Mutational analysis of a minibinder against a MoaD/ThiS family protein

The target is a bacterial MoaD/ThiS family protein, with the sequence: MESKHMVRLELYGMARHLVGAGDMRVPVAPDATVGALLREAARLAPALVGVVLEADGTPIAPNYVLLDGRGTAALDDPVSDGDRPCLFVLASGG

The starting design is a minibinder of 92 residues: GDKEAEGILEAGFEIQERFGKLKSKVKDKKVRKYLDILYEDMSHYVSLLERFVNRYKELKSKKEKEAVFEVIIIIINRIQNLFEIALKKVNN

Here is the predicted structure of the unmutated complex.
């Protein structure tokens, strides 16, 4: 019950460059939401904060999360260790 | 439909190929390095496009297919945008 799940958060665009990797492994509670996932990602990778995520993990517009087979994700959508959420970044201008 | 999504994926591969050809003609090292970064980003977006198109073809629900198709459009638009940025950089 208290064990954490490791969710593979895939990183695109500026997020990938800031972290230096195409994904990151994020420990979350078993019943975590996308919002909880992103909050933990922001804590683990501070380079994302102020550029692609707010300090609380909220994507800075117009960045968002994609869930495989479900389209764009709301922050209160559930996420499980079998998911491959994608932090999709649009703010890498010309 | 499935044929439409497949067409979008093929367009993504074609744009990626055209970007590669454009990039190979650039001699300026600074511009070339910039294009290499965009090309790498584009290649990751093409892989993501393929994943979502494959998922689209697997889905049965009209509602789920429509949600995923919206993402397919977002991804292909980003791929096209990267190519347009590259064209402007090369032509300036």
């Amino acid at each position: 019950m208290e064990s954490k799940h490791m969710v593979r958060l895939e990183l695109y665009g500026m997020a990938r460059h800031l972290v230096g990797a195409g994904d990151m492994r994020v420990p979350v509670a078993p019943d975590a939401t996308v919002g909880a996932l992103l909050r933990e990602a922001a804590r683990l990778a501070p380079a994302l904060v102020g550029v692609v995520l707010e300090a609380d993990g909220t994507p800075i517009a117009p960045n968002y999360v994609l869930l495989d087979g479900r389209g764009t994700a709301a922050l209160d959508d559930p996420v499980s260790d079998g998911d491959r959420p994608c932090l999709f970044v649009l703010a890498s201008g010309g | 439909g499935d044929k439409e999504a497949e067409g979008i994926l093929e367009a993504g591969f074609e744009i990626q190929e055209r970007f590669g050809k454009l990039k190979s003609k650039v001699k300026d090292k600074k511009v070339r390095k910039y294009l290499d970064i965009l090309y790498e980003d584009m290649s990751h977006y093409v892989s993501l496009l393929e994943r979502f198109v494959n998922r689209y073809k697997e889905l049965k629900s009209k509602k789920e297919k429509e949600a995923v198709f919206e993402v397919i459009i977002i991804i292909i638009n980003r791929i096209q945008n990267l190519f347009e940025i590259a064209l402007k950089k090369v032509n300036n």

All structures and binding outcomes described here are computed, and none has been measured.

The first mutant carries R78E, in helix 3 of the binder, where the arginine lies against target F88 and L90. It is predicted to bind better than the starting design and becomes the reference, the design on which later mutants are built and against which they are judged. The glutamate keeps both contacts and adds a hydrogen bond to the backbone of target A91, while binder F52 gains contact with target D68. The new bond probably helps anchor this target loop.

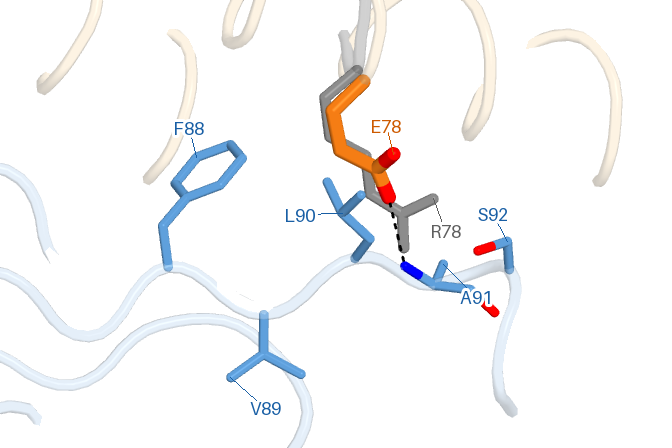
R78E beside target F88, L90 and A91, with the old side chain in gray, the new one in orange and target residues in blue. Only one of the repeated predictions is pictured each time, with dashes for its possible hydrogen bonds; the text counts only contacts that most of the models share.

In L59F+A67S, the binder's loop residue L59 starts out grazing target G69, and A67 in helix 3 only just reaches target R70 and G71. The mutant ranks worse and is set aside. The phenylalanine rests more fully on G69, and the serine remains as peripheral as the alanine. These contacts do not explain the decline.

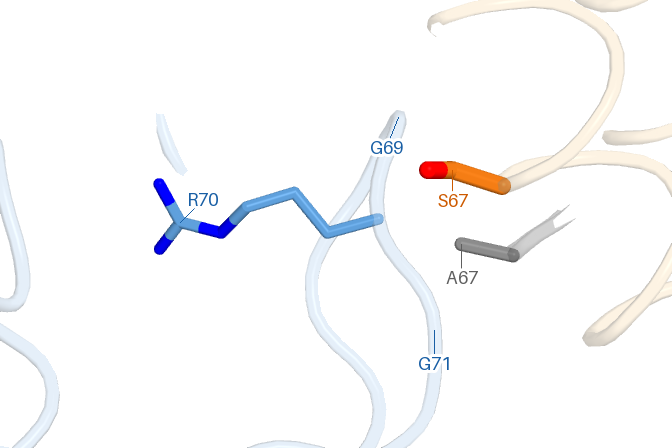
A67S with target G69, R70 and G71.

I85D replaces a helix 3 isoleucine that makes marginal contact with target A91. The predicted effect is negative, so I85 stays. The aspartate finds no lasting partner on the target. Loss of a small nonpolar contact may contribute, as may the low helix propensity of aspartate.

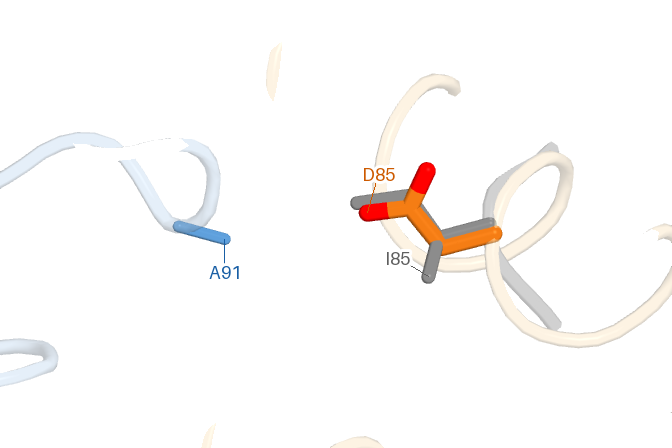
I85D with target A91.

R51Y+I74M alters both contacting helices. In helix 2, binder R51 forms a salt bridge with target E10 and sits near the like charge of target R84, while I74 in helix 3 leans on target Y64 and F88. The mutant is predicted to bind far worse and is dropped. It cannot be placed reliably on the target, so its contacts are unknown. Removal of the salt bridge is a plausible cause, but cannot be separated from the change at position 74.

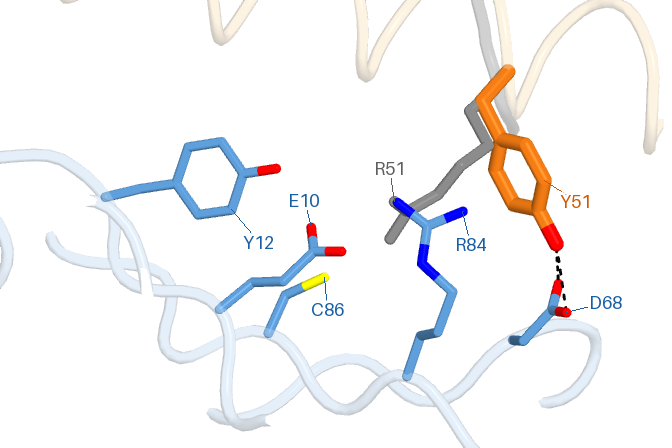
R51Y among target E10, Y12, D68 and R84.

Y45P+L48F changes two helix 2 residues that both lie against the rings of target Y12 and F88, with Y45 also hydrogen-bonded to the backbone of target V89. By the score this mutant is far inferior, and the reference stands. No dependable model of the complex emerges. Proline lacks the tyrosine's ring and hydroxyl and tends to break a helix, which makes it a likely source of damage, although the larger residue at position 48 may also matter.

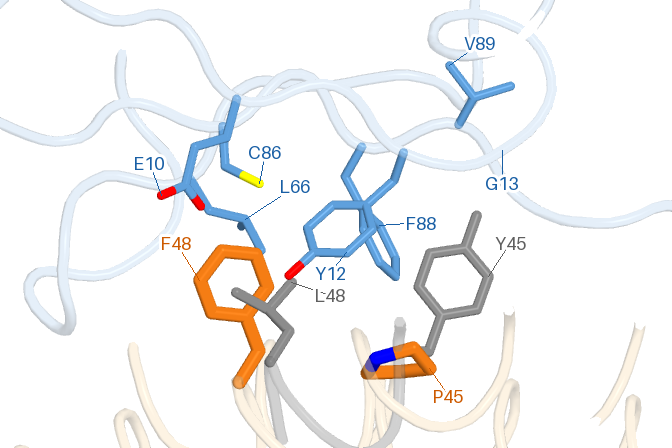
Y45P and L48F with target Y12, F88 and V89.

The next mutant is R55Y+A67K. Binder R55, in helix 2, contacts target G69, and A67 skims target R70 and G71. The pair is predicted to impair binding and is not retained. The tyrosine lies against target D68 and G69 and hydrogen-bonds to D68, whereas the lysine only brushes G71. The added contacts do not account for the result, and either mutation could be responsible.

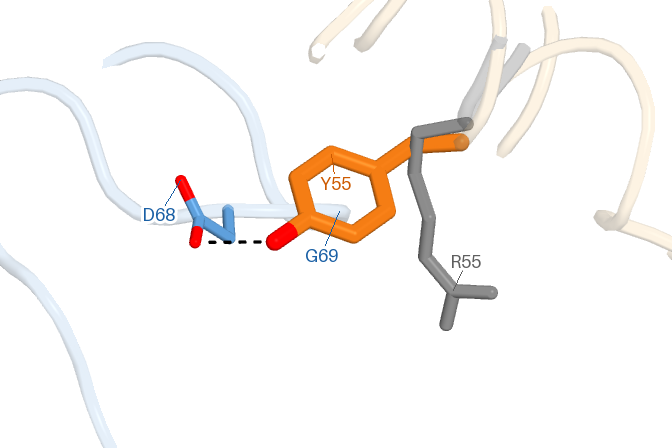
R55Y beside target D68 and G69.

H44D+I74L replaces a helix 2 histidine that rests on target Y12 and R16, together with the isoleucine that meets target Y64 and F88. This mutant ranks better, and both mutations join R78E in the reference. The aspartate keeps the Y12 contact and forms a salt bridge with R16. The leucine makes only light contact with target Y64, T72 and F88, and binder F52 loses its contact with target D68. Charge pairing with R16 seems the likelier source of the gain, though neither mutation is tested alone.

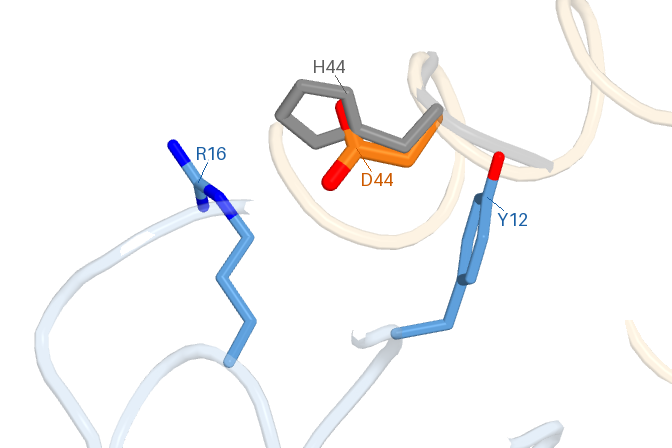
H44D beside target Y12 and R16.

D41Q acts one turn earlier in helix 2, where the aspartate touches target H17 and hydrogen-bonds to it. The predicted effect is strongly negative, and D41 is kept. The mutant has no trustworthy modelled position on the target. Glutamine can also form hydrogen bonds, but it is longer and neutral, so this single mutation suggests that the site beside target R16 and H17 needs the aspartate's short reach, its charge, or both.

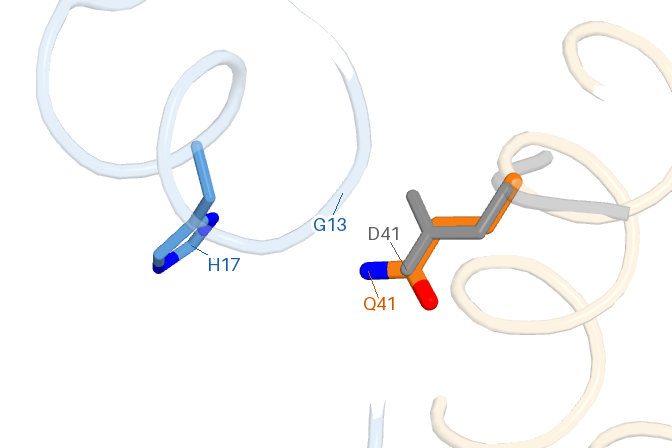
D41Q with target G13 and H17.

F52A removes the ring of a helix 2 phenylalanine that sits against target L66. The mutant ranks far worse and is discarded. Alanine makes no persistent contact with the target. The ring probably matters because it covers nonpolar surface on the target strand that a methyl group cannot reach.

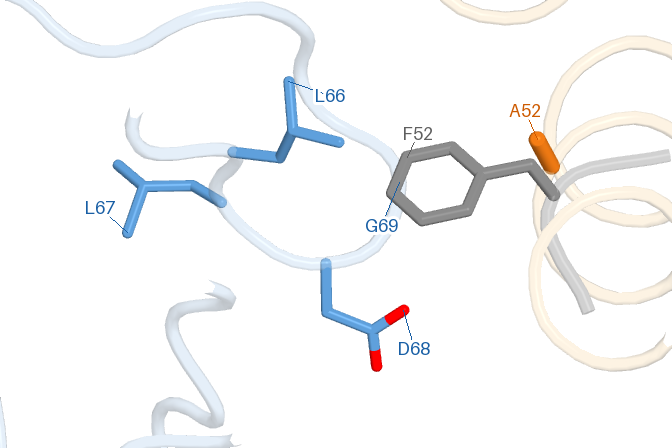
F52A with target L66, L67, D68 and G69.

In L48I+E78D, each binder residue is exchanged for a close relative. L48 contacts target Y12 and F88, while E78 lies along target F88 and L90 and bonds to the backbone of A91. The mutant is predicted to bind far worse, leaving the reference unchanged. Its placement is too uncertain for contacts to be read. Isoleucine branches nearer the backbone and aspartate is one methylene shorter, so a poorer fit against the rings or a failure to reach A91 could each be the cause.

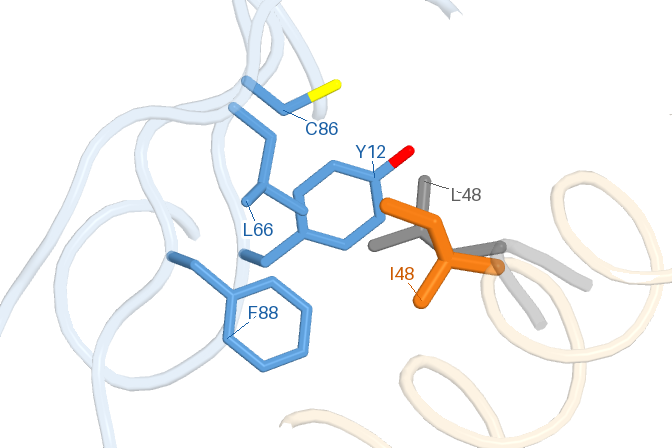
L48I among target Y12, L66, C86 and F88.

V31I+R55Q combines two helix 2 mutations, at a valine with no stable target contact and at the arginine that lies on target G69. The mutant is superior by the score and becomes the reference. I31 likewise has no regular partner, but Q55 rests on target D68 and hydrogen-bonds both to it and to the G69 backbone. Nearby, binder R51 gains a hydrogen bond to the backbone of target R84, and binder F52 now meets target L67 and D68. Glutamine may suit this loop because its amide adds a backbone bond that the earlier tyrosine lacks, although a contribution from V31I cannot be excluded.

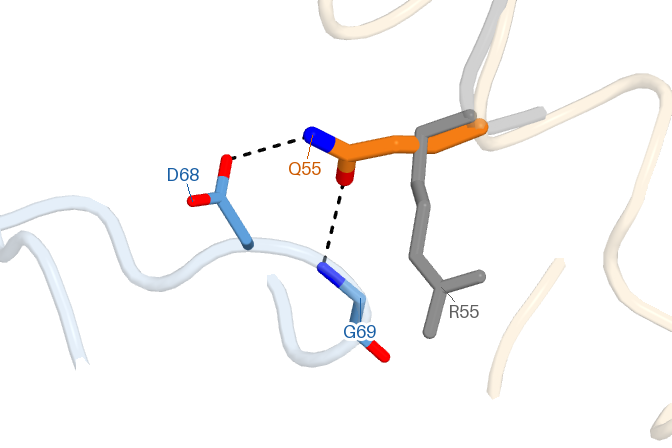
R55Q beside target D68 and G69.

D44Y+I75F introduces two aromatic residues. Binder D44 contacts target Y12 and pairs with R16, and I75 in helix 3 sits on target F88. The mutations are predicted to impair binding severely, and neither is kept. The tyrosine touches Y12 and R16 without a salt bridge, the phenylalanine reaches target L66 as well as F88, and binder D41 no longer lies against target H17. Lost charge pairing and excess bulk are both reasonable explanations.

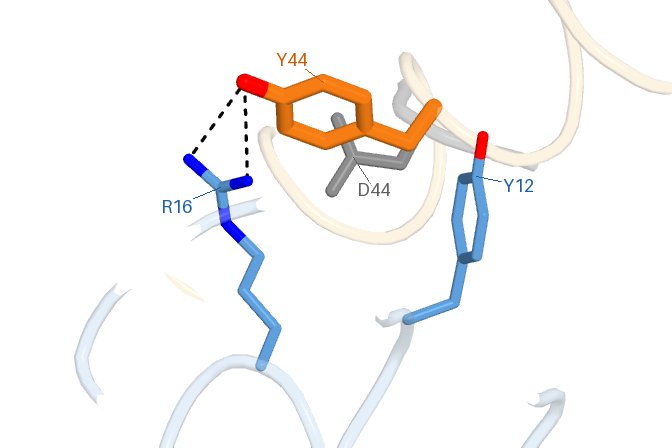
D44Y beside target Y12 and R16.

I75W changes only the isoleucine on target F88. It ranks far worse, so I75 remains. The tryptophan contacts target L66 and F88, but the surrounding interface rearranges: binder F52 shifts from target L67 to L66, binder E78 comes away from F88, and binder D41 loses its packing against target H17. A large ring here appears to push the binder out of its fit, which suggests that I75F may also contribute to the preceding result.

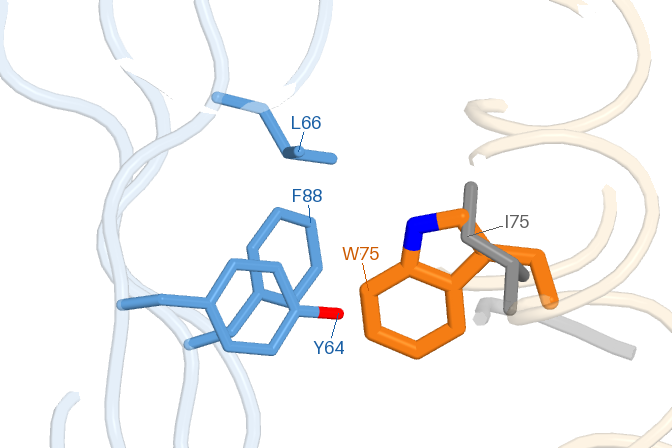
I75W among target Y64, L66 and F88.

D41H+D44M replaces the aspartate bonded to target H17 and the one that touches target Y12 and pairs with R16. The predicted effect is large and negative, and the reference keeps both aspartates. The histidine contacts target G13 instead of H17, while the methionine lies on Y12 and R16 with no charge to offer. Simple contact seems a poor substitute for the polar interactions here, in line with D41Q, though the share of each mutation is unknown.

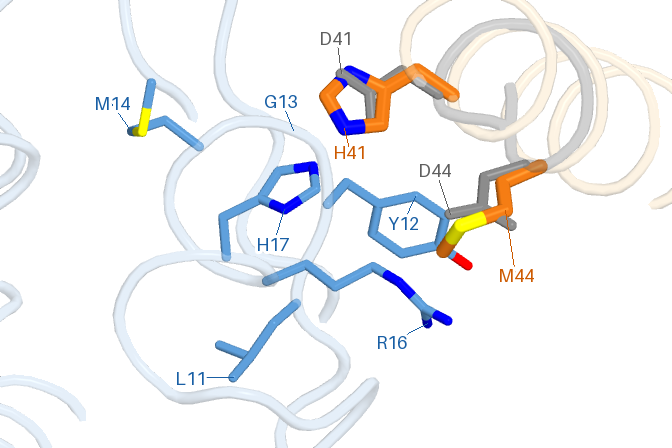
D41H and D44M with target Y12, G13, R16 and H17.

E40Q+L48F alters a helix 2 glutamate that forms a salt bridge with target R16, and the leucine against target Y12 and F88. The mutant is far inferior by the score and is not carried forward. The glutamine still touches R16, but the salt bridge is gone. The phenylalanine adds target L66 and C86 to the leucine's contacts, yet binder R51 loses its bond to the target R84 backbone, and binder F52 and E78 part from target L67 and F88 respectively. Crowding at position 48, weaker charge pairing, or both may be to blame.

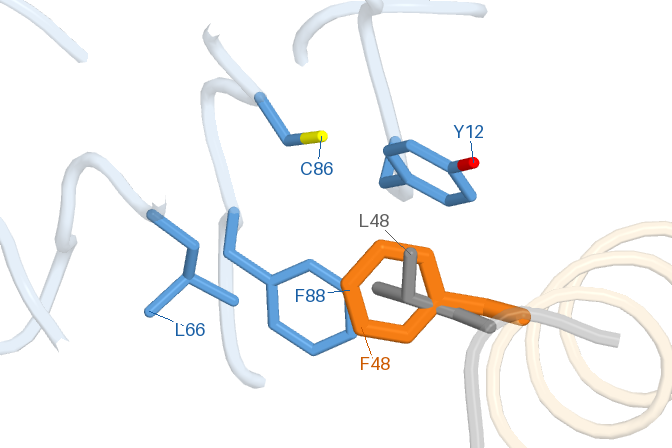
L48F among target Y12, L66, C86 and F88.

In R51M+L74Y, the arginine being replaced forms salt bridges with target E10 and D68 and bonds to the backbone of target R84, and the leucine now rests on target Y64. The mutant is predicted to bind far worse and is rejected. No reliable bound arrangement is found. As in R51Y+I74M, the charge at position 51 is removed while position 74 also changes, so a need for the arginine is likely but not isolated.

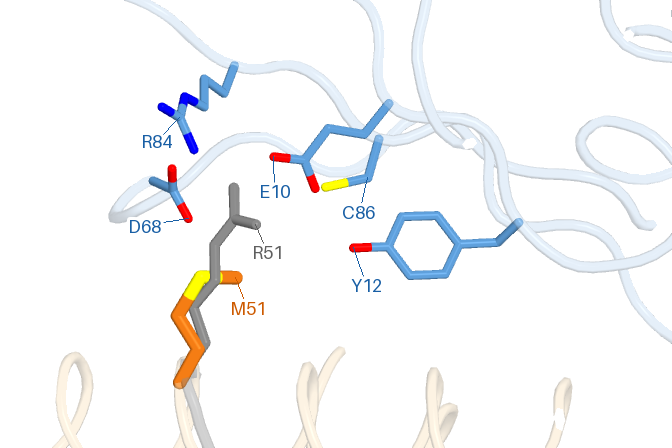
R51M laid onto the pose of the reference, with target E10, D68 and R84.

The best design overall is V31I+H44D+R55Q+I74L+R78E, which ranks far better than the starting design and has a confidently modelled interface. Its sequence is: GDKEAEGILEAGFEIQERFGKLKSKVKDKKIRKYLDILYEDMSDYVSLLERFVNQYKELKSKKEKEAVFEVIILIINEIQNLFEIALKKVNN

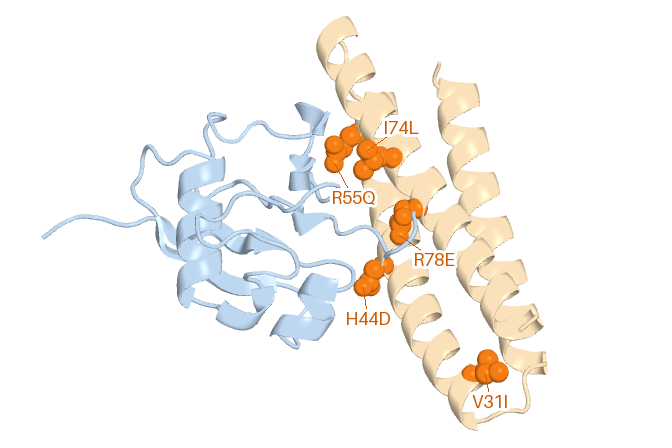
The whole final complex, with the target in pale blue, the binder in pale orange and the side chains that differ from the start as orange spheres.

The predictions favor a binder whose helices 2 and 3 present a closely fitted nonpolar centre with polar contacts around it. In the centre, binder Y45 and L48 cover target Y12 and F88, I75 meets F88, V71 lies on target L66 and G71, and L74 rests on target Y64. Position 52 is best served by a large side chain such as phenylalanine against target residues 66 to 68, whereas position 75, and probably 48, suits a medium-sized aliphatic one.

Around this centre, the predictions favor acidic residues at binder positions 40, 41 and 44, facing target R16 and H17, with the most direct evidence for D41. They also favor arginine at 51 for target E10 and D68, glutamine at 55 for the target loop at D68 and G69, and glutamate at 78 to reach the backbone of target A91. The changes to avoid are neutralizing the acidic group or R51, truncating F52, placing aspartate at 85, introducing proline into helix 2, and forcing aromatic rings into positions 48, 74 or 75, although several of these cautions rest on paired mutations. Against this target, a larger side chain that gains contacts of its own while disturbing those of its neighbours is predicted to bind worse.